Reading a nanobody against a bacterial tautomerase-like protein

The target is a 4-oxalocrotonate tautomerase domain-containing protein from bacteria, and the binder is a nanobody. Every structure and every outcome below is computed; none has been measured at the bench.

Target sequence: MPFIHIKSLPFEQPRDISEILQRITEDFSNVSGIDKQHITVTWDLLSAGHYAVAGEVSEFQPESAHPLLVEMLLPDFNSREAIGEYIKAVAESLSRHAQIPINNLFVNCHLARSGQVFDAGEMVHW

Starting nanobody, the first baseline: QVQLVETGGGLVQPGGSLRLSCTASGFTFSIAVMTWYRQAPGKQRELVAVISGDDSNTNYTDSVRGRFTISRDNTKNMVYLQMNSLKPEDTAVYYCNVFMNNSWGQGTQVTVSS

Folding the sequences together gives this model.
């Protein structure tokens, strides 16, 4: 952990999603000091038309009105300020590397409690 | 790249005190969760103390609780470990790190003996 999950519609102009995931991992590691082996980033492409905002649907990921949806999981030991900075770091990295307007992203963060994470064969504590 | 330099170790008698210091760079220090670990000869490295970026949250392993105090100075990118009432079982090399980082500094030796 951290865990970063991205959802979007398909892009009409193709993106190298694998490369973007690698860049987000590097950027997050550089900001946080967390080793890349602990960072998980996933991207789920929704089927065309399977995303509505205000009742409006789209086949492709537009530049507005349909934000990319990002959910993060961070340890609850992080301060409120740190959580805010990590959210911004992910938003900025995603915007830059995927060429997505920063104002068309939605990022939310959930907190994990110490001893409620199993990772790499053991329970994680902090 | 994360870089960590630990200082302040030494030889002390039981019941004595030491203050360890750590200078950290290569990441956004002021928001990072910082830790102290120790490793005694022939043992695995163990967590000693942890502090949140804004220093509002601290935690300690049971064997040092009440004796050790972790603190930080975000203006100097430094983390400290105040060790009081030292015992022979506290003898170890002490390392600071960023939580969930696997690159280690050289550490600083603390030896508690009569």

Residues are numbered sequentially along each chain, not by an antibody scheme. All three binding loops of the starting design meet the target. In the first, Phe27 rests on target Gly33, Thr28 hydrogen-bonds with target Val31, and Ile31 lies on a helix at target Glu81, Ala82, Glu85 and Tyr86. The second loop gathers around target Phe77, with Asn59 also hydrogen-bonding to the backbone of target Trp126. In the third, Phe99 covers target Trp126 and Met100 sits among target Met1, Ile34 and His38. Each design below changes the current baseline, and replaces it only if predicted to bind better.

Is binding to the target preserved in the Ile31His variant?

Prediction: No, it is much reduced, and the baseline stays. Ile31 is a greasy first-loop side chain on the target helix. His31 touches the same four residues, while Asn59 loses its hydrogen bond to target Trp126 and Asn102 gains one to target Gln37. A likely reason is that the more polar ring suits the surface of Ala82 and Tyr86 less well.

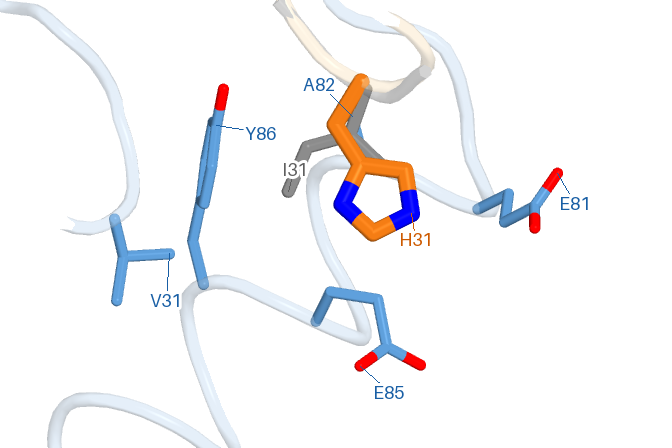
Close-up of Ile31His, with the old side chain gray, the new one orange, and target residues Val31, Glu81, Ala82, Glu85 and Tyr86 blue. The close-ups each come from a single predicted structure, whose polar contacts are dashed; the text counts only contacts that most of the models share.

Describe how the Phe99Tyr variant binds the target compared with the baseline.

Prediction: It binds far more weakly, so the baseline stays. In the third loop, Tyr99 still covers target Trp126 as Phe99 did. Elsewhere, Val33 loses target Asn78 and Met100 loses target Met1. These small changes don't account for so large a drop.

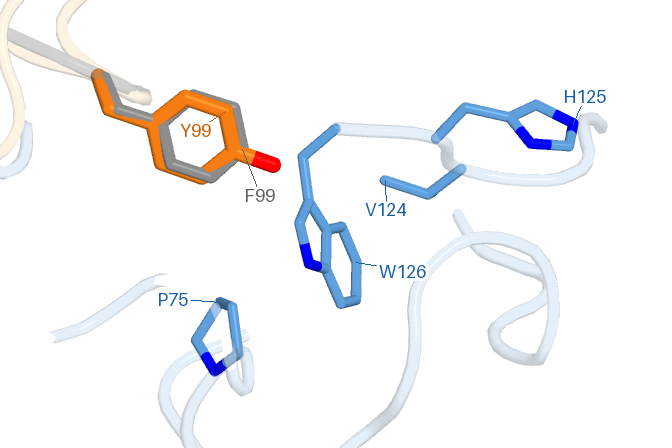
Close-up of Phe99Tyr, with target residues Pro75, Val124, His125 and Trp126.

Does the Asn57Arg variant retain less affinity for the target than the baseline?

Prediction: No, it holds more, and Arg57 joins the baseline. Asn57, in the second loop, only touches target Phe77. Arg57 keeps that contact and adds a hydrogen bond to the backbone of target Asp76. The longer, positively charged side chain probably suits this acidic neighbor.

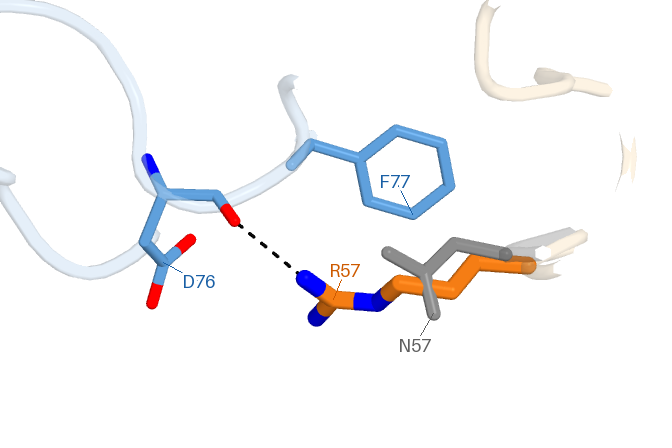
Close-up of Asn57Arg, with target residues Asp76 and Phe77.

Could you possibly give me your verdict on Val50Met: a help, a hindrance, or neither for binding the target?

Prediction: A help, and Met50 is carried forward. Val50, also in the second loop, meets target Phe77 alone; Met50 meets both Phe77 and target Trp126. The longer hydrophobic side chain presumably covers more of this aromatic patch.

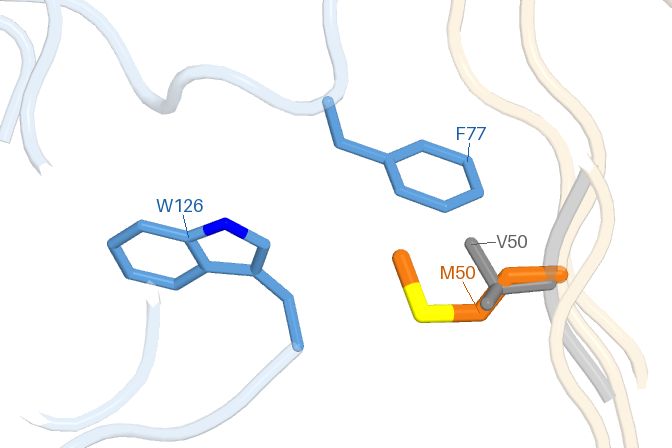
Close-up of Val50Met, with target residues Phe77 and Trp126.

Would you be so kind as to tell me whether the Ser52Asn/Asn102Asp variant binds the target more tightly or more loosely than the baseline does?

Prediction: More tightly, and both swaps are carried forward. Ser52 only touches target Phe77, whereas Asn52 also hydrogen-bonds to its backbone. In the third loop, Asp102 keeps the side-chain hydrogen bonds of Asn102 to target Gln37 and His38, touches His38, and adds a hydrogen bond from its own backbone to target Asp35. Asn101 gains a bond to the backbone of target Gly33, though Val33 loses target Asn78. The added hydrogen bonds may outweigh the awkward closeness of Asp102 to Asp35, both negative. The swaps came together, so neither can claim the gain.

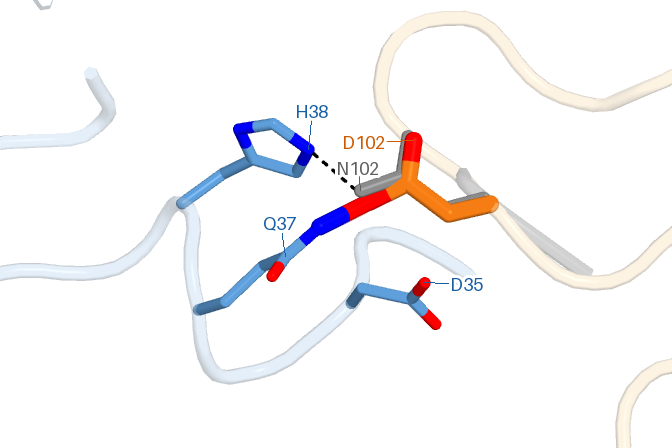
Close-up of Asn102Asp, with target residues Asp35, Gln37 and His38.

Is binding to the target preserved in the Phe27Ile variant?

Prediction: No, it's reduced, and the baseline stays. Phe27, at the start of the first loop, now covers target Ser32 and Gly33. Ile27 only grazes Gly33, and neighboring Thr28 loses its hydrogen bonds and its contact with target Val31. The smaller, non-aromatic side chain probably leaves this edge poorly covered.

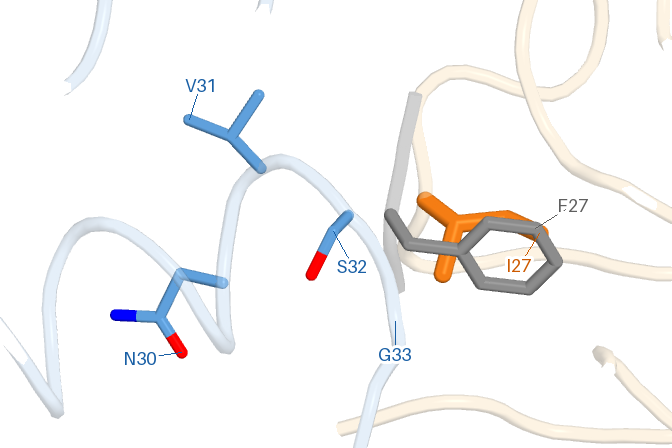
Close-up of Phe27Ile, with target residues Asn30, Val31, Ser32 and Gly33.

Describe how the Phe99Tyr variant, tried again on the newer baseline, binds the target.

Prediction: It binds about as the baseline does, so the swap is not adopted. Tyr99 exchanges firm contact with target Trp126 for light touches on Ile34, Val124, His125 and Trp126, and Phe27 loses target Ser32. The same swap brought a large loss on the starting design; the contacts don't explain the difference.

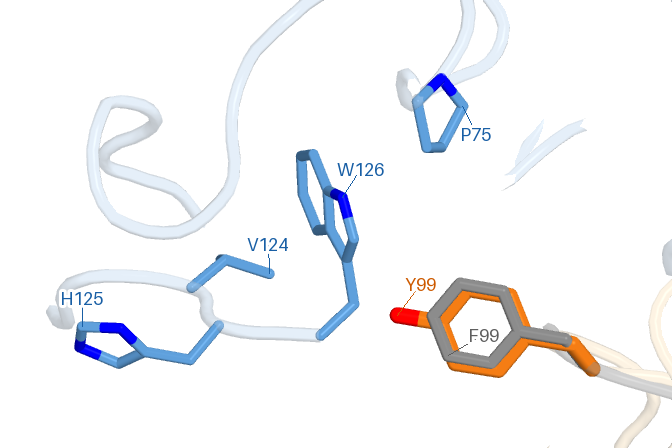
Close-up of Phe99Tyr on the newer baseline, with target residues Pro75, Val124, His125 and Trp126.

Does the Met50Tyr/Arg57Met variant retain less affinity for the target than the baseline?

Prediction: Yes, it retains less, and neither swap is kept. Tyr50 still meets target Phe77 and Trp126. Met57 keeps Phe77 but gives up the hydrogen bond and salt bridge that Arg57 makes with target Asp76. Losing that charge pairing is a plausible cause, though the two swaps can't be separated.

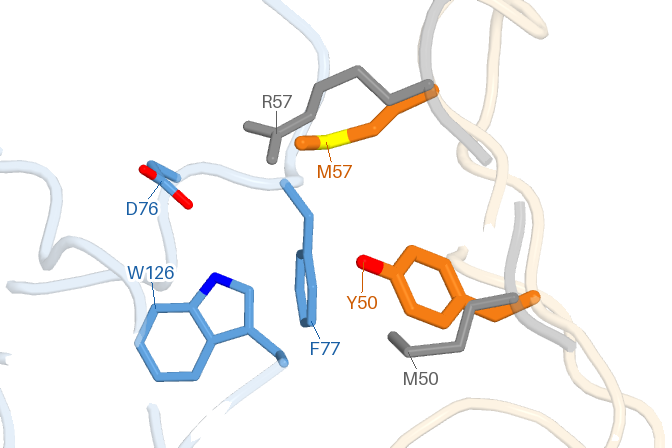
Close-up of Met50Tyr/Arg57Met, with target residues Asp76, Phe77 and Trp126.

Could you possibly give me your verdict on Asn101His: a help, a hindrance, or neither for binding the target?

Prediction: Neither, really, so Asn101 stays. In the third loop, His101 keeps the hydrogen bonds of Asn101 to the backbone of target Gly33 and to target Asp35, and rests against Asp35 as well. Both side chains can hydrogen-bond, which may be why they are interchangeable here.

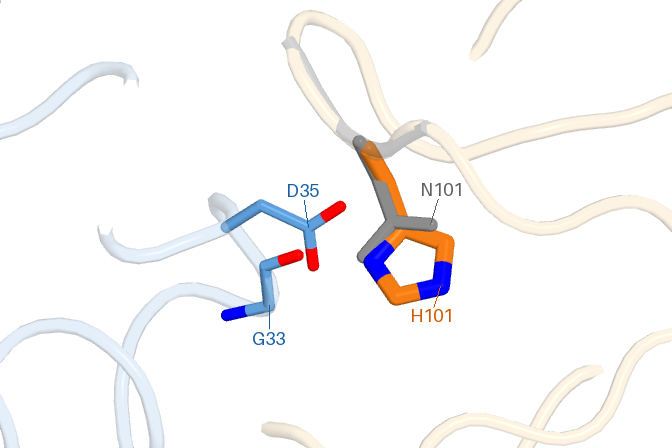
Close-up of Asn101His, with target residues Gly33 and Asp35.

Would you be so kind as to tell me whether the Asn52Trp variant binds the target more tightly or more loosely than the baseline does?

Prediction: Far more loosely, unfortunately, and Asn52 stays. Trp52 keeps both the contact with target Phe77 and the hydrogen bond to its backbone. Around it, however, Met50 loses Phe77, Phe27 loses target Ser32 and Thr28 loses its packing against target Val31. The bulky side chain probably crowds its neighbors.

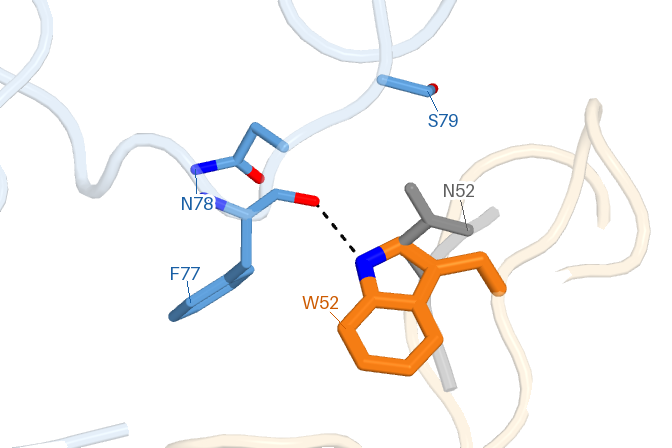
Close-up of Asn52Trp, with target residues Phe77, Asn78 and Ser79.

Is binding to the target preserved in the Met100Arg variant?

Prediction: Yes, essentially preserved, but not improved, so Met100 stays. Both residues touch target Ile34 and His38 and pair backbone to backbone with target Asp35. Arg100 loses target Met1 and gains a hydrogen bond to His38 and a salt bridge with target Asp119, while Asn101 loses its bond to Gly33. The new polar contacts may simply offset the losses.

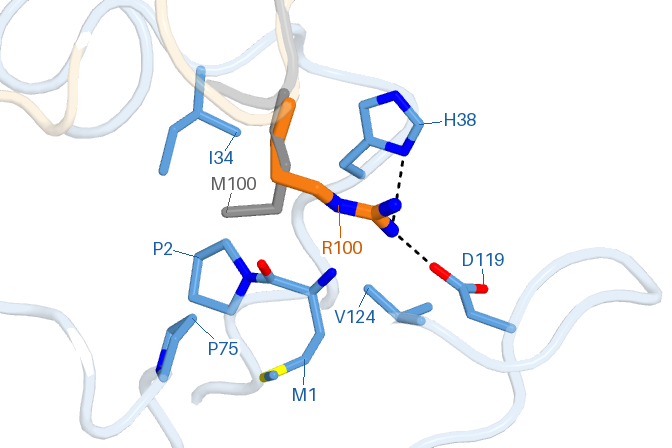
Close-up of Met100Arg, with target residues Met1, Pro2, Ile34, His38, Pro75, Asp119 and Val124.

Describe how the Ile31Asn/Ile51His variant binds the target compared with the baseline.

Prediction: It binds far more weakly, and neither swap is kept. Asn31 touches target Ala82, Glu85 and Tyr86 as Ile31 does, and its backbone gains a hydrogen bond to Tyr86. In the second loop, His51 grazes target Phe77 just as Ile51 did. Asp54 leaves target Ser79 and comes near the like-charged Glu81. Polar Asn31 may suit the helix less than Ile31, but the pair hides each swap's share.

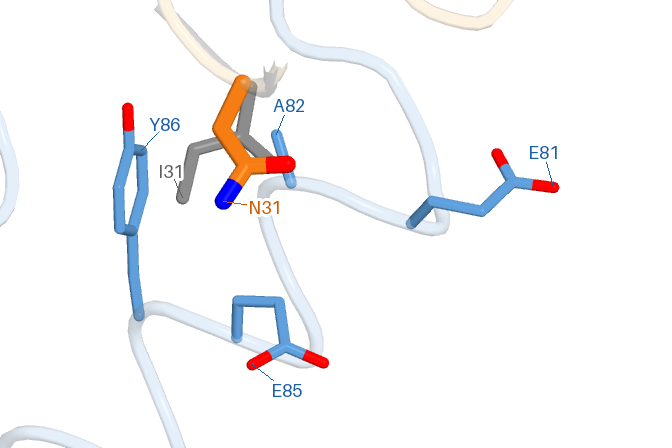
Close-up of Ile31Asn, with target residues Glu81, Ala82, Glu85 and Tyr86.

Does the Thr28Leu variant retain less affinity for the target than the baseline?

Prediction: No, it retains about the same, and Thr28 stays. Leu28 keeps the backbone pairing and the packing against target Val31. It loses the side-chain hydrogen bond to Val31's backbone but reaches target Glu85. Extra hydrophobic size probably makes up for the lost polar contact.

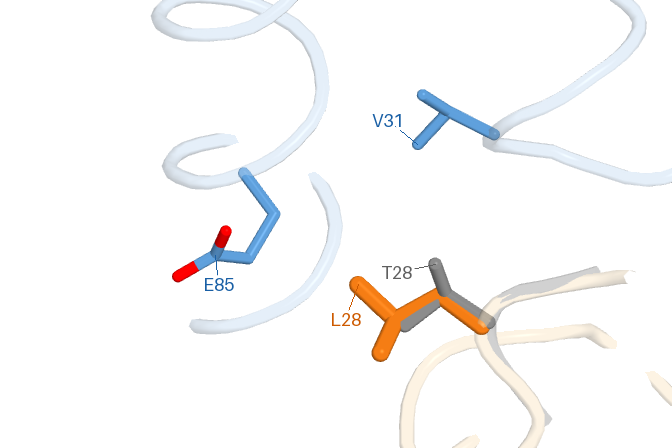
Close-up of Thr28Leu, with target residues Val31 and Glu85.

Could you possibly give me your verdict on Ile31Arg/Asp54Ser: a help, a hindrance, or neither for binding the target?

Prediction: A large hindrance, and neither swap is kept. Ile31 covers target Ala82, Glu85 and Tyr86, and Asp54 touches target Ser79. For the variant, the model can't place either new side chain reliably, so its contacts can't explain the loss or divide it between the swaps.

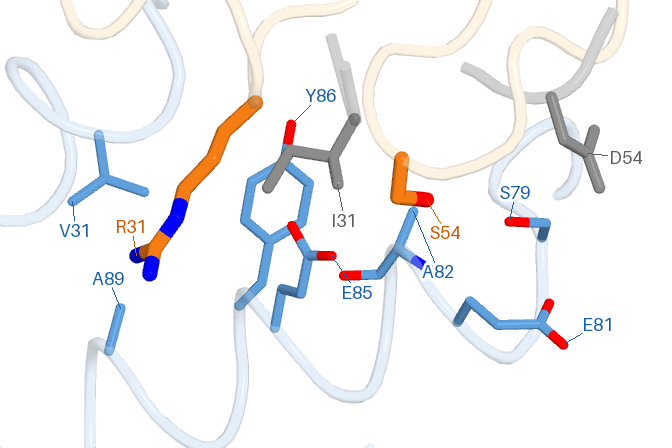
Close-up of Ile31Arg/Asp54Ser, with target residues Val31, Ser79, Glu81, Ala82, Glu85, Tyr86 and Ala89.

Would you be so kind as to tell me whether the Ile51Phe variant binds the target more tightly or more loosely than the baseline does?

Prediction: Far more loosely, so Ile51 stays. Ile51 only grazes target Phe77, and Phe51 has no lasting contact at all. Nearby, Met50 loses target Trp126; further off, Phe27 loses Ser32 and Asn101 its bond to Gly33. The larger ring may disturb the loop that holds Met50.

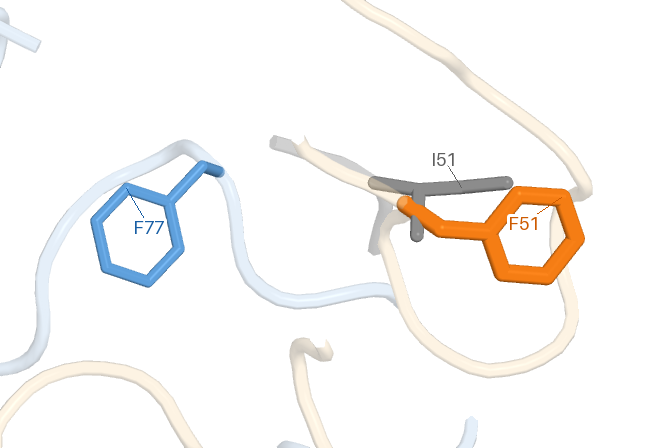
Close-up of Ile51Phe, with target residue Phe77.

Is binding to the target preserved in the Phe27Tyr/Phe99Ile variant?

Prediction: No, it is much reduced, and neither swap is kept. Tyr27 touches target Ser32 and Gly33 as Phe27 does. Ile99 leaves target Trp126 for Phe77, Met50 also loses Trp126, and Asp54 moves close to Glu81. Losing an aromatic ring at Trp126 is a plausible cause, but the swaps were not tested apart.

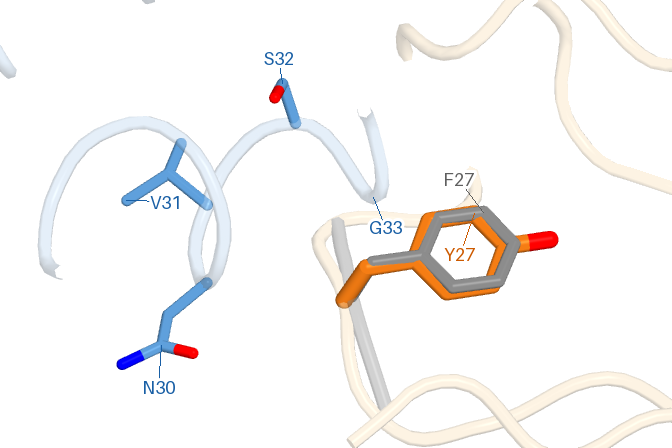
Close-up of Phe27Tyr, with target residues Asn30, Val31, Ser32 and Gly33.

Describe how the Phe27Trp variant binds the target compared with the baseline.

Prediction: It binds more weakly, and Phe27 stays. Trp27 still covers target Ser32 and Gly33, but Thr28 loses its packing against target Val31. The larger ring system may fit less comfortably beside Thr28.

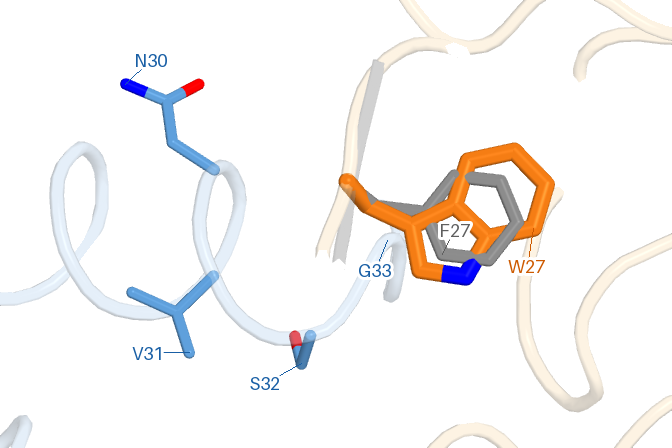
Close-up of Phe27Trp, with target residues Asn30, Val31, Ser32 and Gly33.

Does the Gly53Tyr variant retain less affinity for the target than the baseline?

Prediction: Yes, it retains far less, and Gly53 stays. Gly53, in the second loop, has no steady contact with the target. Tyr53 reaches target Glu81, yet Asp54 also ends up near that like-charged residue and Phe27 loses Ser32. Adding so much bulk where there was no side chain probably disturbs the loop.

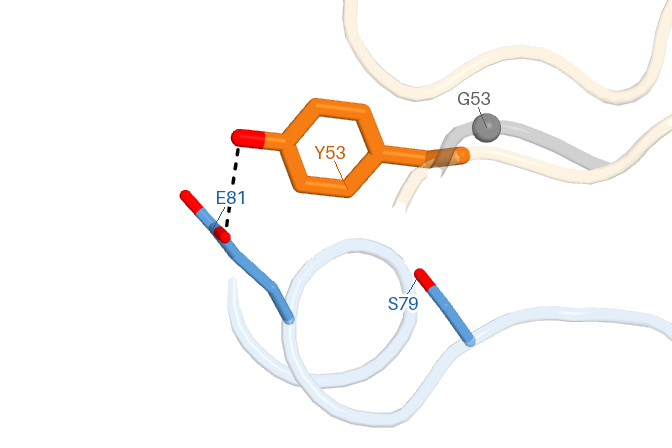
Close-up of Gly53Tyr, with target residues Ser79 and Glu81.

The best design overall is therefore the baseline carrying Asn57Arg, Val50Met and Ser52Asn/Asn102Asp, predicted to bind far better than the starting nanobody.

Final sequence: QVQLVETGGGLVQPGGSLRLSCTASGFTFSIAVMTWYRQAPGKQRELVAMINGDDSRTNYTDSVRGRFTISRDNTKNMVYLQMNSLKPEDTAVYYCNVFMNDSWGQGTQVTVSS

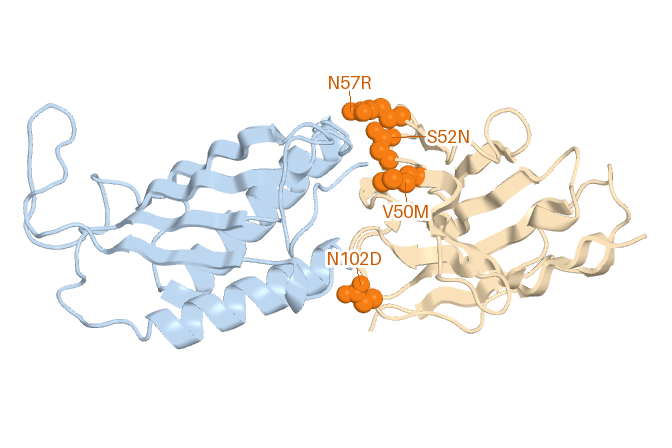
The whole final complex, with the target pale blue, the binder pale orange, and the side chains that differ from the start shown as orange spheres.

What does this target want from a binder? The predictions favor a second loop fitted closely around target Phe77: a long, flexible hydrophobic side chain at 50 that also reaches Trp126, a small polar one at 52, and a positive one at 57 beside Asp76. Bulk at 52 or 53 is predicted to cost a great deal, as is Phe at 51. Position 31 favors a hydrophobic side chain against the helix; His alone fares much worse, and Asn and Arg do too, though each came with a second swap. Position 27 favors Phe, since both smaller Ile and larger Trp lose ground, while Tyr was tried only in company. At 99 an aromatic ring over Trp126 looks sensible, but Tyr gives mixed results and Ile was never tested alone. Positions 28, 100 and 101 tolerate the single changes tried. Asp102 arrived with Asn52, so its own worth remains open.